# Reading a Helical Surface: A Nanobody Against a MerR Family Regulator

The target is a MerR family transcriptional regulator from Burkholderiales; the chain shown may be one domain of it. Proteins of this family bind DNA and control transcription.

Target sequence: MSTHFYTPPDVLEAQALSLEELARACRMDSHWVIERVSTGILQCDAGCDAQNLSAHTSWRFSTHTVIRARRIADLERIFDADPQLAALTADLMEEVRQLRKQIKA

The binder is a nanobody, a single antibody domain that meets its target mainly through three loops, CDR1, CDR2 and CDR3. Residues are numbered sequentially along each chain, not by an antibody scheme.

Starting binder sequence: EVQLQASGGGFVQPGGSLRLSCAASGATGGFNAMGWFRQAPGKEREFVSAIGLGESDTHYYADSVKGRFTISRDNSKNTVYLQMNSLRAEDTATYYCAWILVDLGLRPYFYWGQGTQVTVSS

The two are predicted to dock like this:
Amino acid sequence: MSTHFYTPPDVLEAQALSLEELARACRMDSHWVIERVSTGILQCDAGCDAQNLSAHTSWRFSTHTVIRARRIADLERIFDADPQLAALTADLMEEVRQLRKQIKA
Amino acid sequence: EVQLQASGGGFVQPGGSLRLSCAASGATGGFNAMGWFRQAPGKEREFVSAIGLGESDTHYYADSVKGRFTISRDNSKNTVYLQMNSLRAEDTATYYCAWILVDLGLRPYFYWGQGTQVTVSS
Repeated sequence: MSTHFYTPPDVLEAQALSLEELARACRMDSHWVIERVSTGILQCDAGCDAQNLSAHTSWRFSTHTVIRARRIADLERIFDADPQLAALTADLMEEVRQLRKQIKA
Repeated sequence: EVQLQASGGGFVQPGGSLRLSCAASGATGGFNAMGWFRQAPGKEREFVSAIGLGESDTHYYADSVKGRFTISRDNSKNTVYLQMNSLRAEDTATYYCAWILVDLGLRPYFYWGQGTQVTVSS
């Protein structure tokens, strides 16, 4: 028997990805990830020392960030794209996705 | 089809100002944003600024232009403006506007305007 109107937060239970794991999930190298964090396109979700951003071996990235990063990476590849355009487009895609969930509900 | 009309480029001395505008026509519905990009001869195209066209006017600037450039919008005219102050020689480039539309199927569409030349001459 189950009554599941609430699912445990996947972000809290899912493994947070390391820098190298995120790069692999995006099919990019680690320098790509480092650059996108340094420019604010991606957010480091845990293990970040604001005073020493070069200590990236402790960086961890949530599932939400992983999904967003993969969208950005794909958009950059498809359009040979400027990273900021890809980031803006990924934000618009997330807004559309949320709207679609509301309509289907 | 979306058509973009960019204007406002020109020749200006260092420290001067210009205001670019980009008007979009033909687009309806969906989620929209507009952005400015620039390309100097022999360099890669780079992002300058962008603004969302929905309820939120969330906006972004490249670090190289923060504090000097201001993006704004007039949604009633489907137009975005870039106020460029404190211009420097390194701001010399062809400036392009882009319109981003994402449909309900999560498909992105990108439309590029004709470039407008900005020349900052010492």

Every structure described here is a computed model, and every verdict on binding is inferred from such models rather than measured.

The nanobody sits on a largely helical surface of the target, between Arg71 and Arg100, with a short loop carrying Asp80 and Asp82. Leucines, Phe79, Met93 and Val96 give this surface a greasy character, while Asp82, Asp91 and Glu95 add negative charge.

CDR3 supplies much of the contact. Its Ile100 rests on the target's Leu85, Thr89 and Leu92; Val102 and Leu106 cover Met93 and Val96; Pro108 and Phe110 reach Phe79. The backbone of binder Leu104 hydrogen-bonds to the target's Arg100. In CDR1, Phe31 lies against Glu95, Val96 and Leu99, and Ala33 meets Leu88. The framework joins in: Phe37 and Phe47 sit near Asp82, and Tyr60 touches Leu88 and hydrogen-bonds to Asp91.

This starting design is the first reference. A mutant replaces it only when it is predicted to be better.

## 1. L106D

The mutation L106D changes a CDR3 leucine that lies against the target's Met93, Val96 and Arg97. The mutant scores far below the reference, which stays in place. The model does not settle on a reliable placement for Asp106, so its new contacts cannot be read. A likely reason is that a charged side chain is a poor substitute for a greasy one beside Met93 and Val96, even with Arg97 nearby.

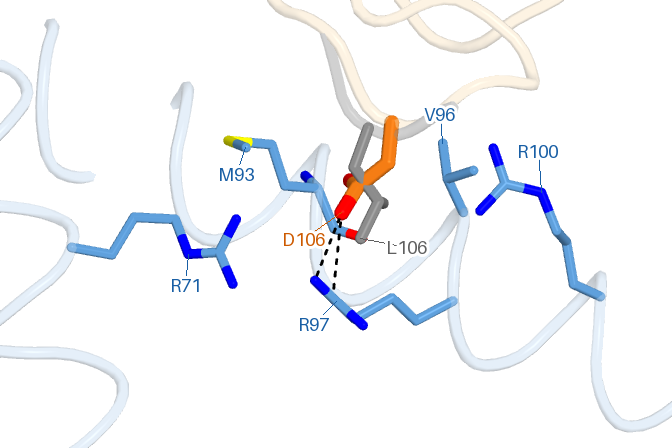
Close-up of L106D, with the old side chain in gray, the new one in orange and the target's Arg71, Met93, Val96, Arg97 and Arg100 in blue. Dashes in these pictures mark polar contacts in a single prediction; the text counts only contacts that most of the models share.

## 2. I100M

In CDR3, I100M replaces an isoleucine that touches the target's Leu85, Thr89 and Leu92. The mutation is predicted to diminish binding, and the reference is unchanged. Met100 keeps only the contact with Leu85. Both side chains are nonpolar, so the loss probably reflects size and shape: the longer, more flexible methionine seems to cover this spot less well.

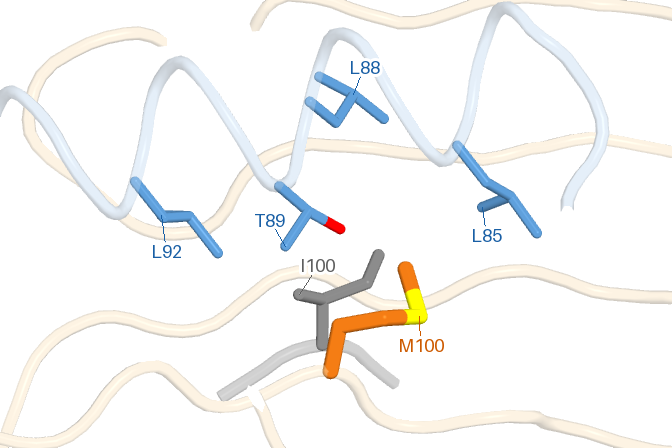
Close-up of I100M with the target's Leu85, Leu88, Thr89 and Leu92.

## 3. G105S

G105S adds a small polar side chain to CDR3, where Gly105 only grazes the target's Arg100. Predicted affinity increases, and this mutant becomes the new reference. Ser105 still makes no more than marginal contact with Arg100, so the listed contacts do not explain the gain.

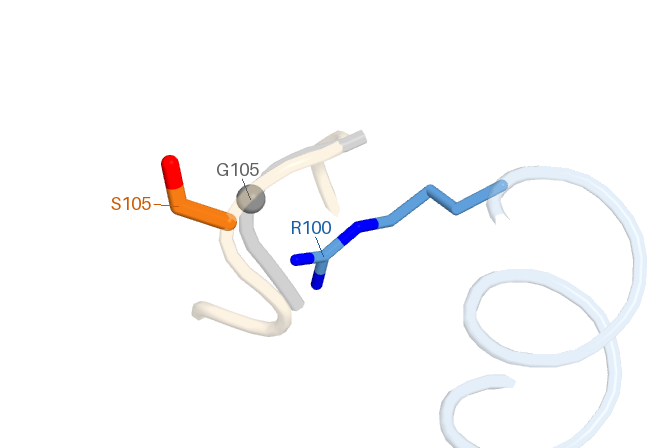
Close-up of G105S with the target's Arg100.

## 4. L101Q

Leu101 belongs to CDR3 but has no lasting contact with the target. L101Q exchanges its greasy side chain for a polar one of similar size. The mutant scores below the reference, which is retained. Gln101 makes no lasting contact either, and nothing at the interface accounts for the drop.

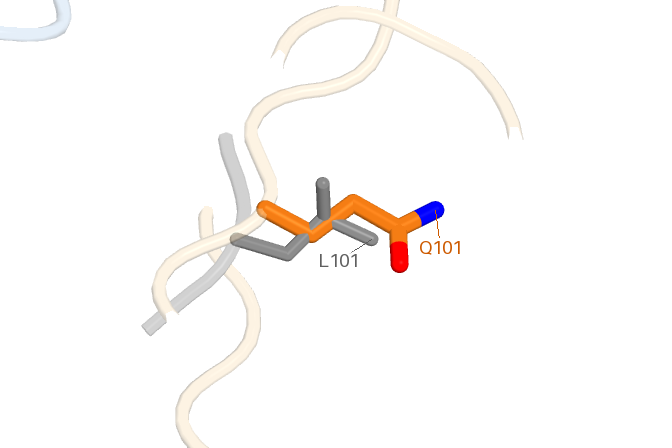
Close-up of L101Q, where no target residue is close enough to be drawn.

## 5. I100L

I100L returns to the CDR3 isoleucine that meets the target's Leu85, Thr89 and Leu92. The mutation is expected to reduce affinity sharply, so the reference holds. Leu100 touches Leu85, Leu88 and Thr89, trading Leu92 for Leu88, while binder Pro108 loses a contact with Met93. Leucine is as greasy as isoleucine, which suggests that side-chain shape matters here, though these modest shifts do not explain so large a fall.

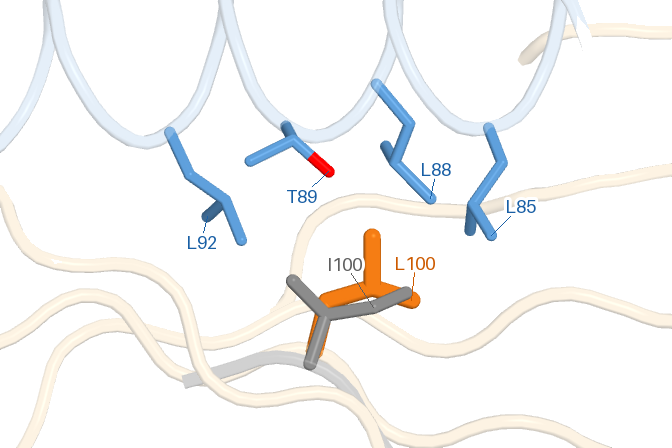
Close-up of I100L with the target's Leu85, Leu88, Thr89 and Leu92.

## 6. G54S

Gly54, in CDR2, makes no steady contact with the target. G54S gives it a short polar side chain. The mutation is predicted to boost binding, and the mutant becomes the reference. Ser54 now lies against the target's Glu95. Elsewhere, binder Arg45 forms a salt bridge with Asp82, and Ala50 touches Leu88. A small polar residue plausibly suits the neighborhood of a charged glutamate, and the added salt bridge may help too.

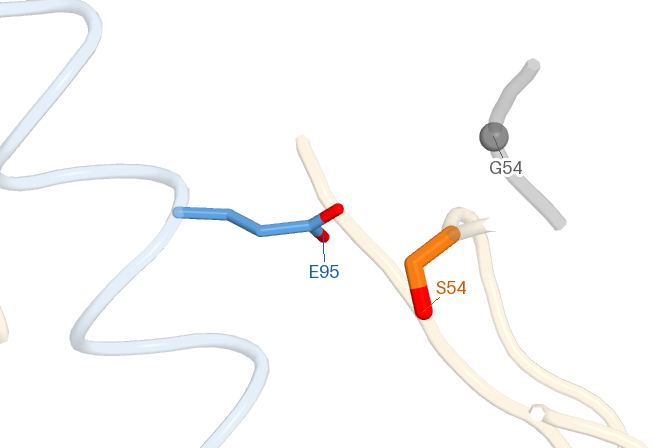
Close-up of G54S, with the old binder laid onto the new pose and the target's Glu95 shown.

## 7. S105E + F110L

This double mutant changes two CDR3 residues. Ser105 grazes the target's Arg100, while Phe110 lies against Phe79, Leu85 and Thr89. Together, the mutations put the mutant far below the reference, which remains. Glu105 still only grazes Arg100, despite the opposite charge, and Leu110 keeps just a marginal touch on Phe79. The Arg45 salt bridge with Asp82 and the contact between Ala50 and Leu88 also disappear. Loss of the aromatic ring's bulk at 110 may contribute, but the pair does not show which mutation does the damage.

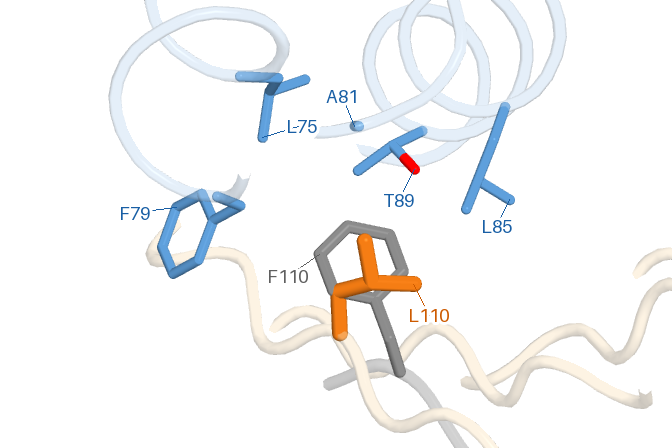
Close-up of F110L with the target's Leu75, Phe79, Ala81, Leu85 and Thr89.

## 8. F110I

Here F110I acts alone on the phenylalanine that covers the target's Phe79, Leu85 and Thr89. Predicted affinity decreases, and the reference carries on. Ile110 retains Phe79 and Leu85 but loses Thr89. In this setting, the smaller side chain probably fills less of the space occupied by the ring.

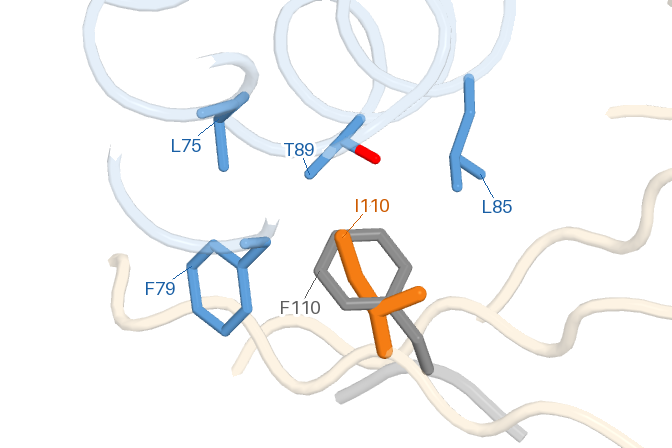
Close-up of F110I with the target's Leu75, Phe79, Leu85 and Thr89.

## 9. S54F + P108M

One mutation falls in CDR2, where Ser54 lies against the target's Glu95; the other is in CDR3, where Pro108 touches Leu75, Phe79 and Thr89. The double mutant scores far below the reference, which is kept.

The whole binder shifts. Phe54 reaches Asp91, Leu92 and Glu95, whereas Met108 keeps only Thr89. Phe47 gains Asp82 and Tyr60 gains Ala87, but the Arg45 salt bridge with Asp82 is lost, as are the contacts of Ala50 with Leu88 and Ile100 with Thr89. A large greasy ring beside two acidic residues may be a poor match, yet the two mutations' shares cannot be separated.

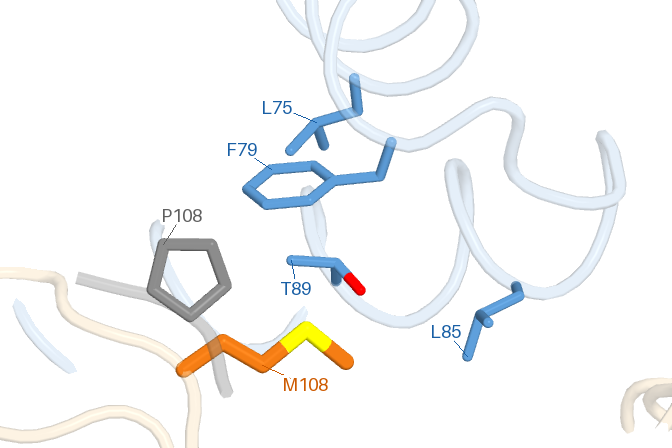
Close-up of P108M with the target's Leu75, Phe79, Leu85 and Thr89.

## 10. I100L + D103A

In the current reference, Ile100 rests on the target's Leu85, Leu88 and Thr89, and its CDR3 neighbor Asp103 grazes Val96. I100L + D103A is expected to reduce affinity by a large margin, leaving the reference as it was. Neither new side chain is placed reliably, so no contacts can be compared. I100L alone also brought a large predicted loss in an earlier background, so leucine may be enough to account for this one; the effect of D103A stays unknown.

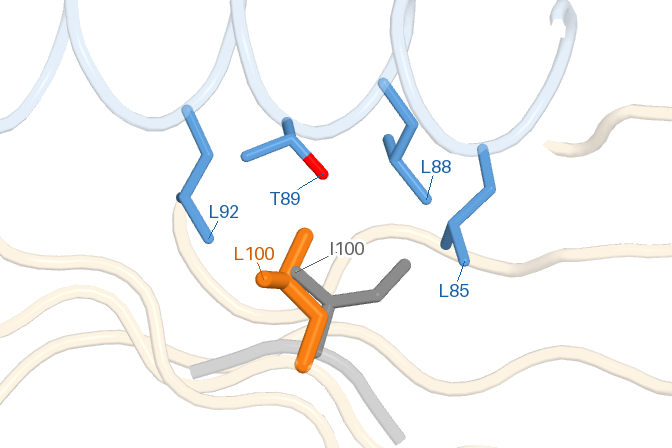
Close-up of I100L with the target's Leu85, Leu88, Thr89 and Leu92.

## 11. I100F + F110Y

This mutant enlarges Ile100, which touches the target's Leu85, Leu88 and Thr89, and adds a hydroxyl group to the ring of Phe110, which covers Phe79, Leu85 and Thr89. Binding is predicted to diminish greatly, and the reference does not change. The model gives no dependable position for Phe100 or Tyr110. Extra bulk at 100 and extra polarity at 110 are both possible causes, and the pair cannot tell them apart.

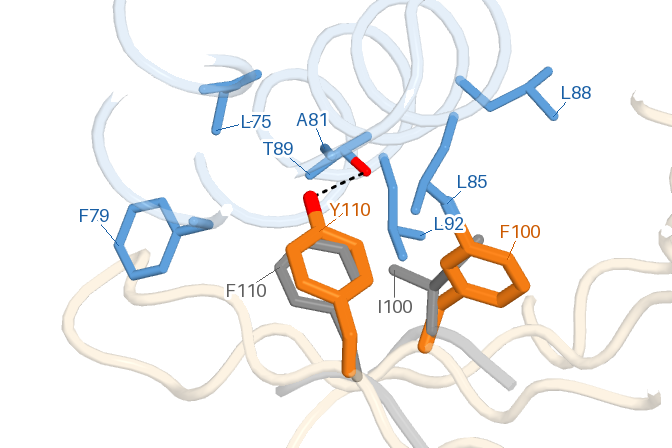
Close-up of I100F + F110Y with the target's Leu75, Phe79, Ala81, Leu85, Leu88, Thr89 and Leu92.

## 12. F31A + G52P

F31A trims a CDR1 ring that lies against the target's Leu92, Val96 and Leu99. G52P alters a CDR2 glycine that has no steady contact. The double mutant scores above the reference and takes its place.

Ala31 touches Leu92 and Glu95, and Pro52 meets Leu88. Binder Ala33 gains Leu92 and Phe47 gains Asp82. There are costs: the Arg45 salt bridge, the Ala50 contact with Leu88 and the Ile100 contact with Thr89 are lost, and binder Glu44 comes near Asp80, a pairing of like charges. The smaller residue at 31 may let its neighbors settle closer to the target, but the credit belongs to the pair.

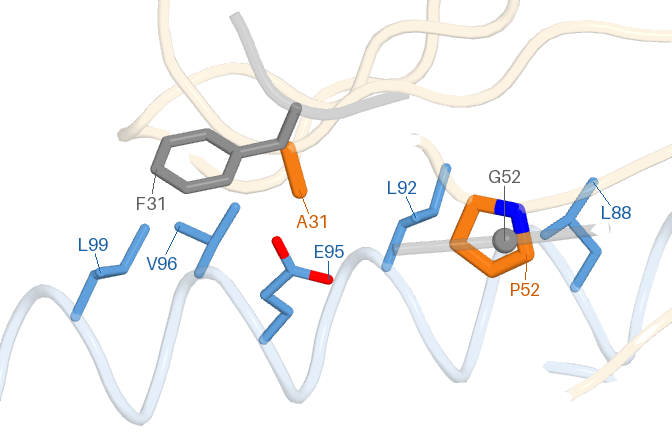
Close-up of F31A + G52P with the target's Leu88, Leu92, Glu95, Val96 and Leu99.

## 13. A50Y

Ala50, in CDR2, just grazes the target's Leu88. A50Y puts a large aromatic side chain there. The mutant scores below the reference, which stays. Tyr50 makes firmer contact with Leu88, and Ile100 and Phe110 regain Thr89 while Pro108 regains Leu75. In exchange, Ala31 loses Glu95 and Phe47 loses Asp82, although the strained approach of Glu44 to Asp80 is also relieved. The bulk of tyrosine may disturb more of the fit than its own contact repays.

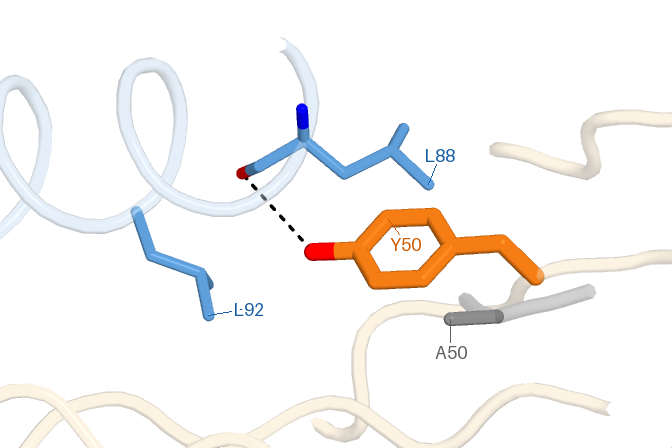
Close-up of A50Y with the target's Leu88 and Leu92.

## 14. P52S

P52S replaces the CDR2 proline that rests on the target's Leu88. Predicted affinity is essentially unchanged, and the reference is retained. Ser52 hydrogen-bonds to Glu95 instead; the backbone of Phe47 does the same to Asp82, and Pro108 gains Leu75. A polar contact appears to stand in for a greasy one here, so proline itself does not look essential.

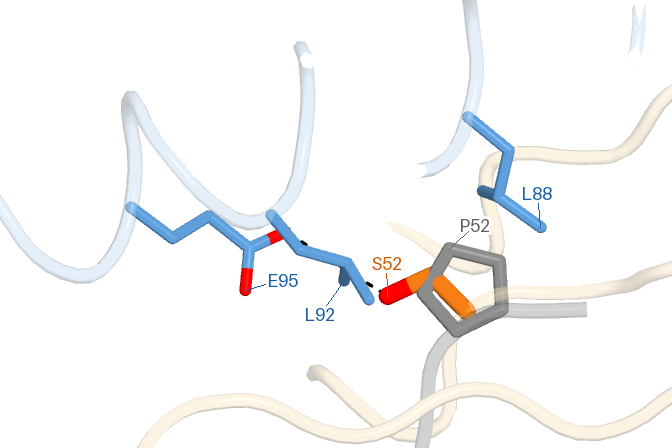
Close-up of P52S with the target's Leu88, Leu92 and Glu95.

## 15. V102Y

Val102 sits in CDR3 against the target's Leu92, Met93 and Val96. V102Y exchanges this compact greasy residue for a large ring with a hydroxyl group. The mutant falls far below the reference, which remains. Tyr102 has no trustworthy placement in the model. The likely problem is size, perhaps with added polarity, at a spot that valine already covers well.

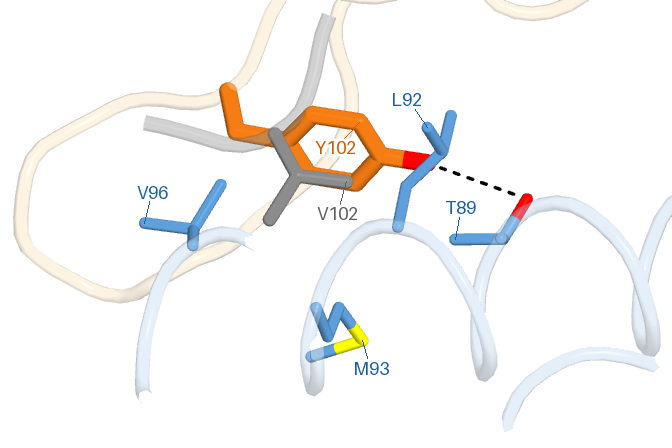
Close-up of V102Y with the target's Thr89, Leu92, Met93 and Val96.

## 16. L101Q

L101Q appears again, now in a reference that carries Ala31, Pro52 and Ser54. Leu101 still has no steady contact with the target. This time the mutant scores level with the reference, which is kept. Gln101 also stays clear of the target. The earlier predicted loss therefore depends on the background, for reasons the contacts do not reveal.

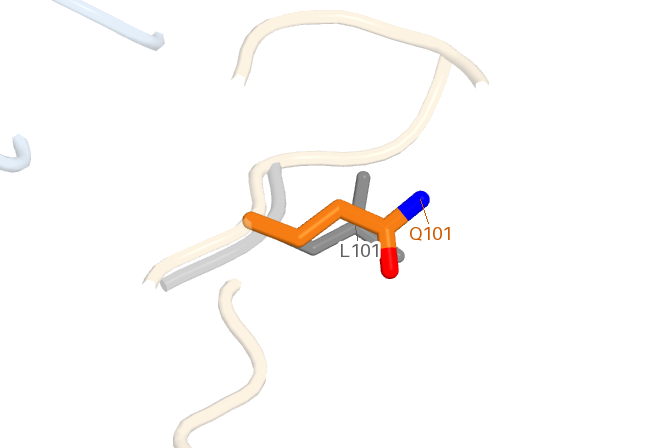
Close-up of L101Q in the newer background, where no target residue is close enough to be drawn.

## 17. N32S

Asn32, in CDR1, grazes the target's Leu92. N32S shortens it while keeping it polar. No real change in binding is predicted, and the reference stands. Ser32 has the same marginal contact with Leu92, which fits a position that contributes little through its side chain.

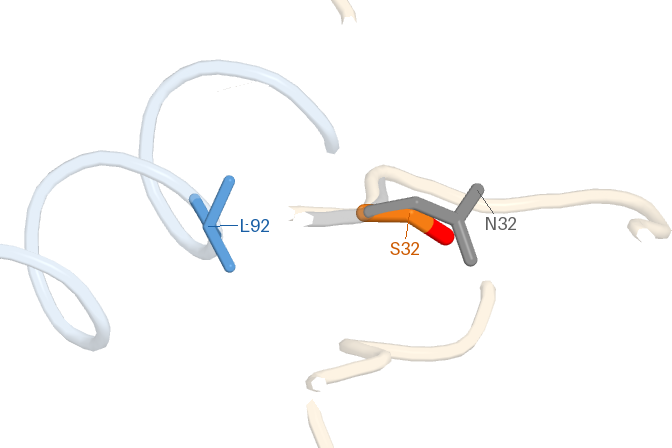
Close-up of N32S with the target's Leu92.

## 18. D57G

D57G removes a charged CDR2 side chain that has no steady contact with the target. The mutant is predicted to bind about as well as the reference, which is not replaced. Gly57 makes no contact either. Nearby, Tyr60 adds a contact with Asp91, while Ser54 loses its hydrogen bond to Glu95; these small changes may roughly cancel.

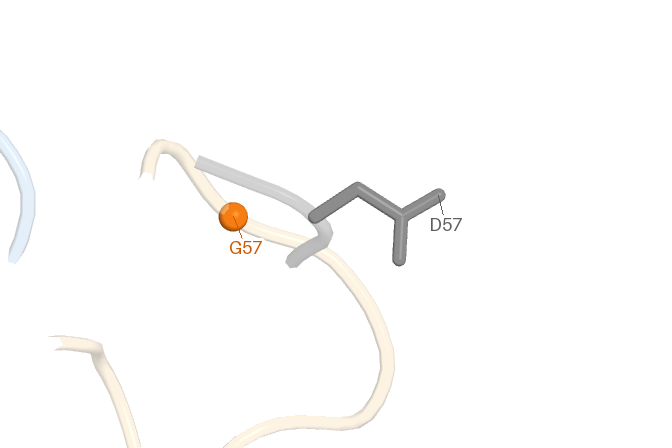
Close-up of D57G, where no target residue is close enough to be drawn.

## 19. F110I

F110I also returns in the newer background, where Phe110 touches the target's Phe79 and Leu85. Its score matches that of the reference, which is carried through unchanged. Ile110 only grazes Leu85, and Ile100 loses Leu92, but Glu44 no longer crowds Asp80. Relief from that like-charge pairing may offset the lost contacts.

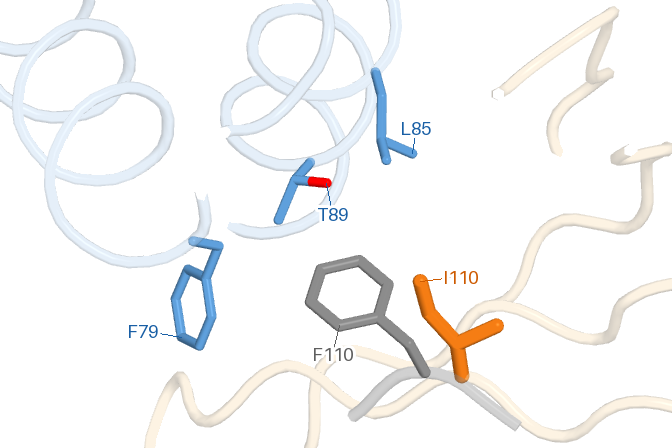
Close-up of F110I in the newer background with the target's Phe79, Leu85 and Thr89.

## The best design

The overall best is the F31A + G52P mutant, which also carries G105S and G54S. Its predicted affinity is far above that of the starting design, and its modelled interface deserves moderate confidence.

Final binder sequence: EVQLQASGGGFVQPGGSLRLSCAASGATGGANAMGWFRQAPGKEREFVSAIPLSESDTHYYADSVKGRFTISRDNSKNTVYLQMNSLRAEDTATYYCAWILVDLSLRPYFYWGQGTQVTVSS

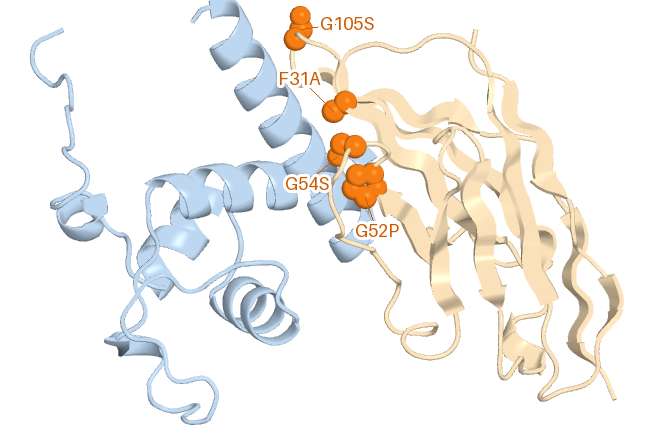
The whole final complex, with the target in pale blue, the binder in pale orange and the side chains that differ from the start as orange spheres.

## What this target wants from a binder

The predictions favor a compact, greasy CDR3 against the target's helical surface. Position 100 is the most demanding: isoleucine outscores methionine and leucine, and the mutants pairing leucine or phenylalanine with a second mutation also fail. Valine suits position 102 better than tyrosine, and leucine suits 106 better than aspartate. At 110, a greasy residue is the safer choice; phenylalanine beats isoleucine in one background and equals it in another. Tyrosine there was tried only alongside I100F, so its own effect is uncertain.

Near Glu95, the predictions favor a small polar residue at CDR2 position 54. Serine beats glycine, while phenylalanine appears only in a failed pair. Position 52 accepts proline or serine, and position 50 favors alanine over tyrosine. Alanine at 31 belongs to a successful pair, but its separate value is untested. Serine at 105 is favored over glycine without a clear contact to explain it; glutamate there remains unresolved.

Positions 32 and 57 tolerate the changes tried, as does 101 in the later background, so they look like places to adjust other properties. The main things to avoid are charge in the greasy CDR3 contact, oversized side chains at 50 and 102, and the assumption that one greasy residue can replace another at 100. Binder acids near Asp80 also deserve caution, since like charges repel, although the best design tolerates one.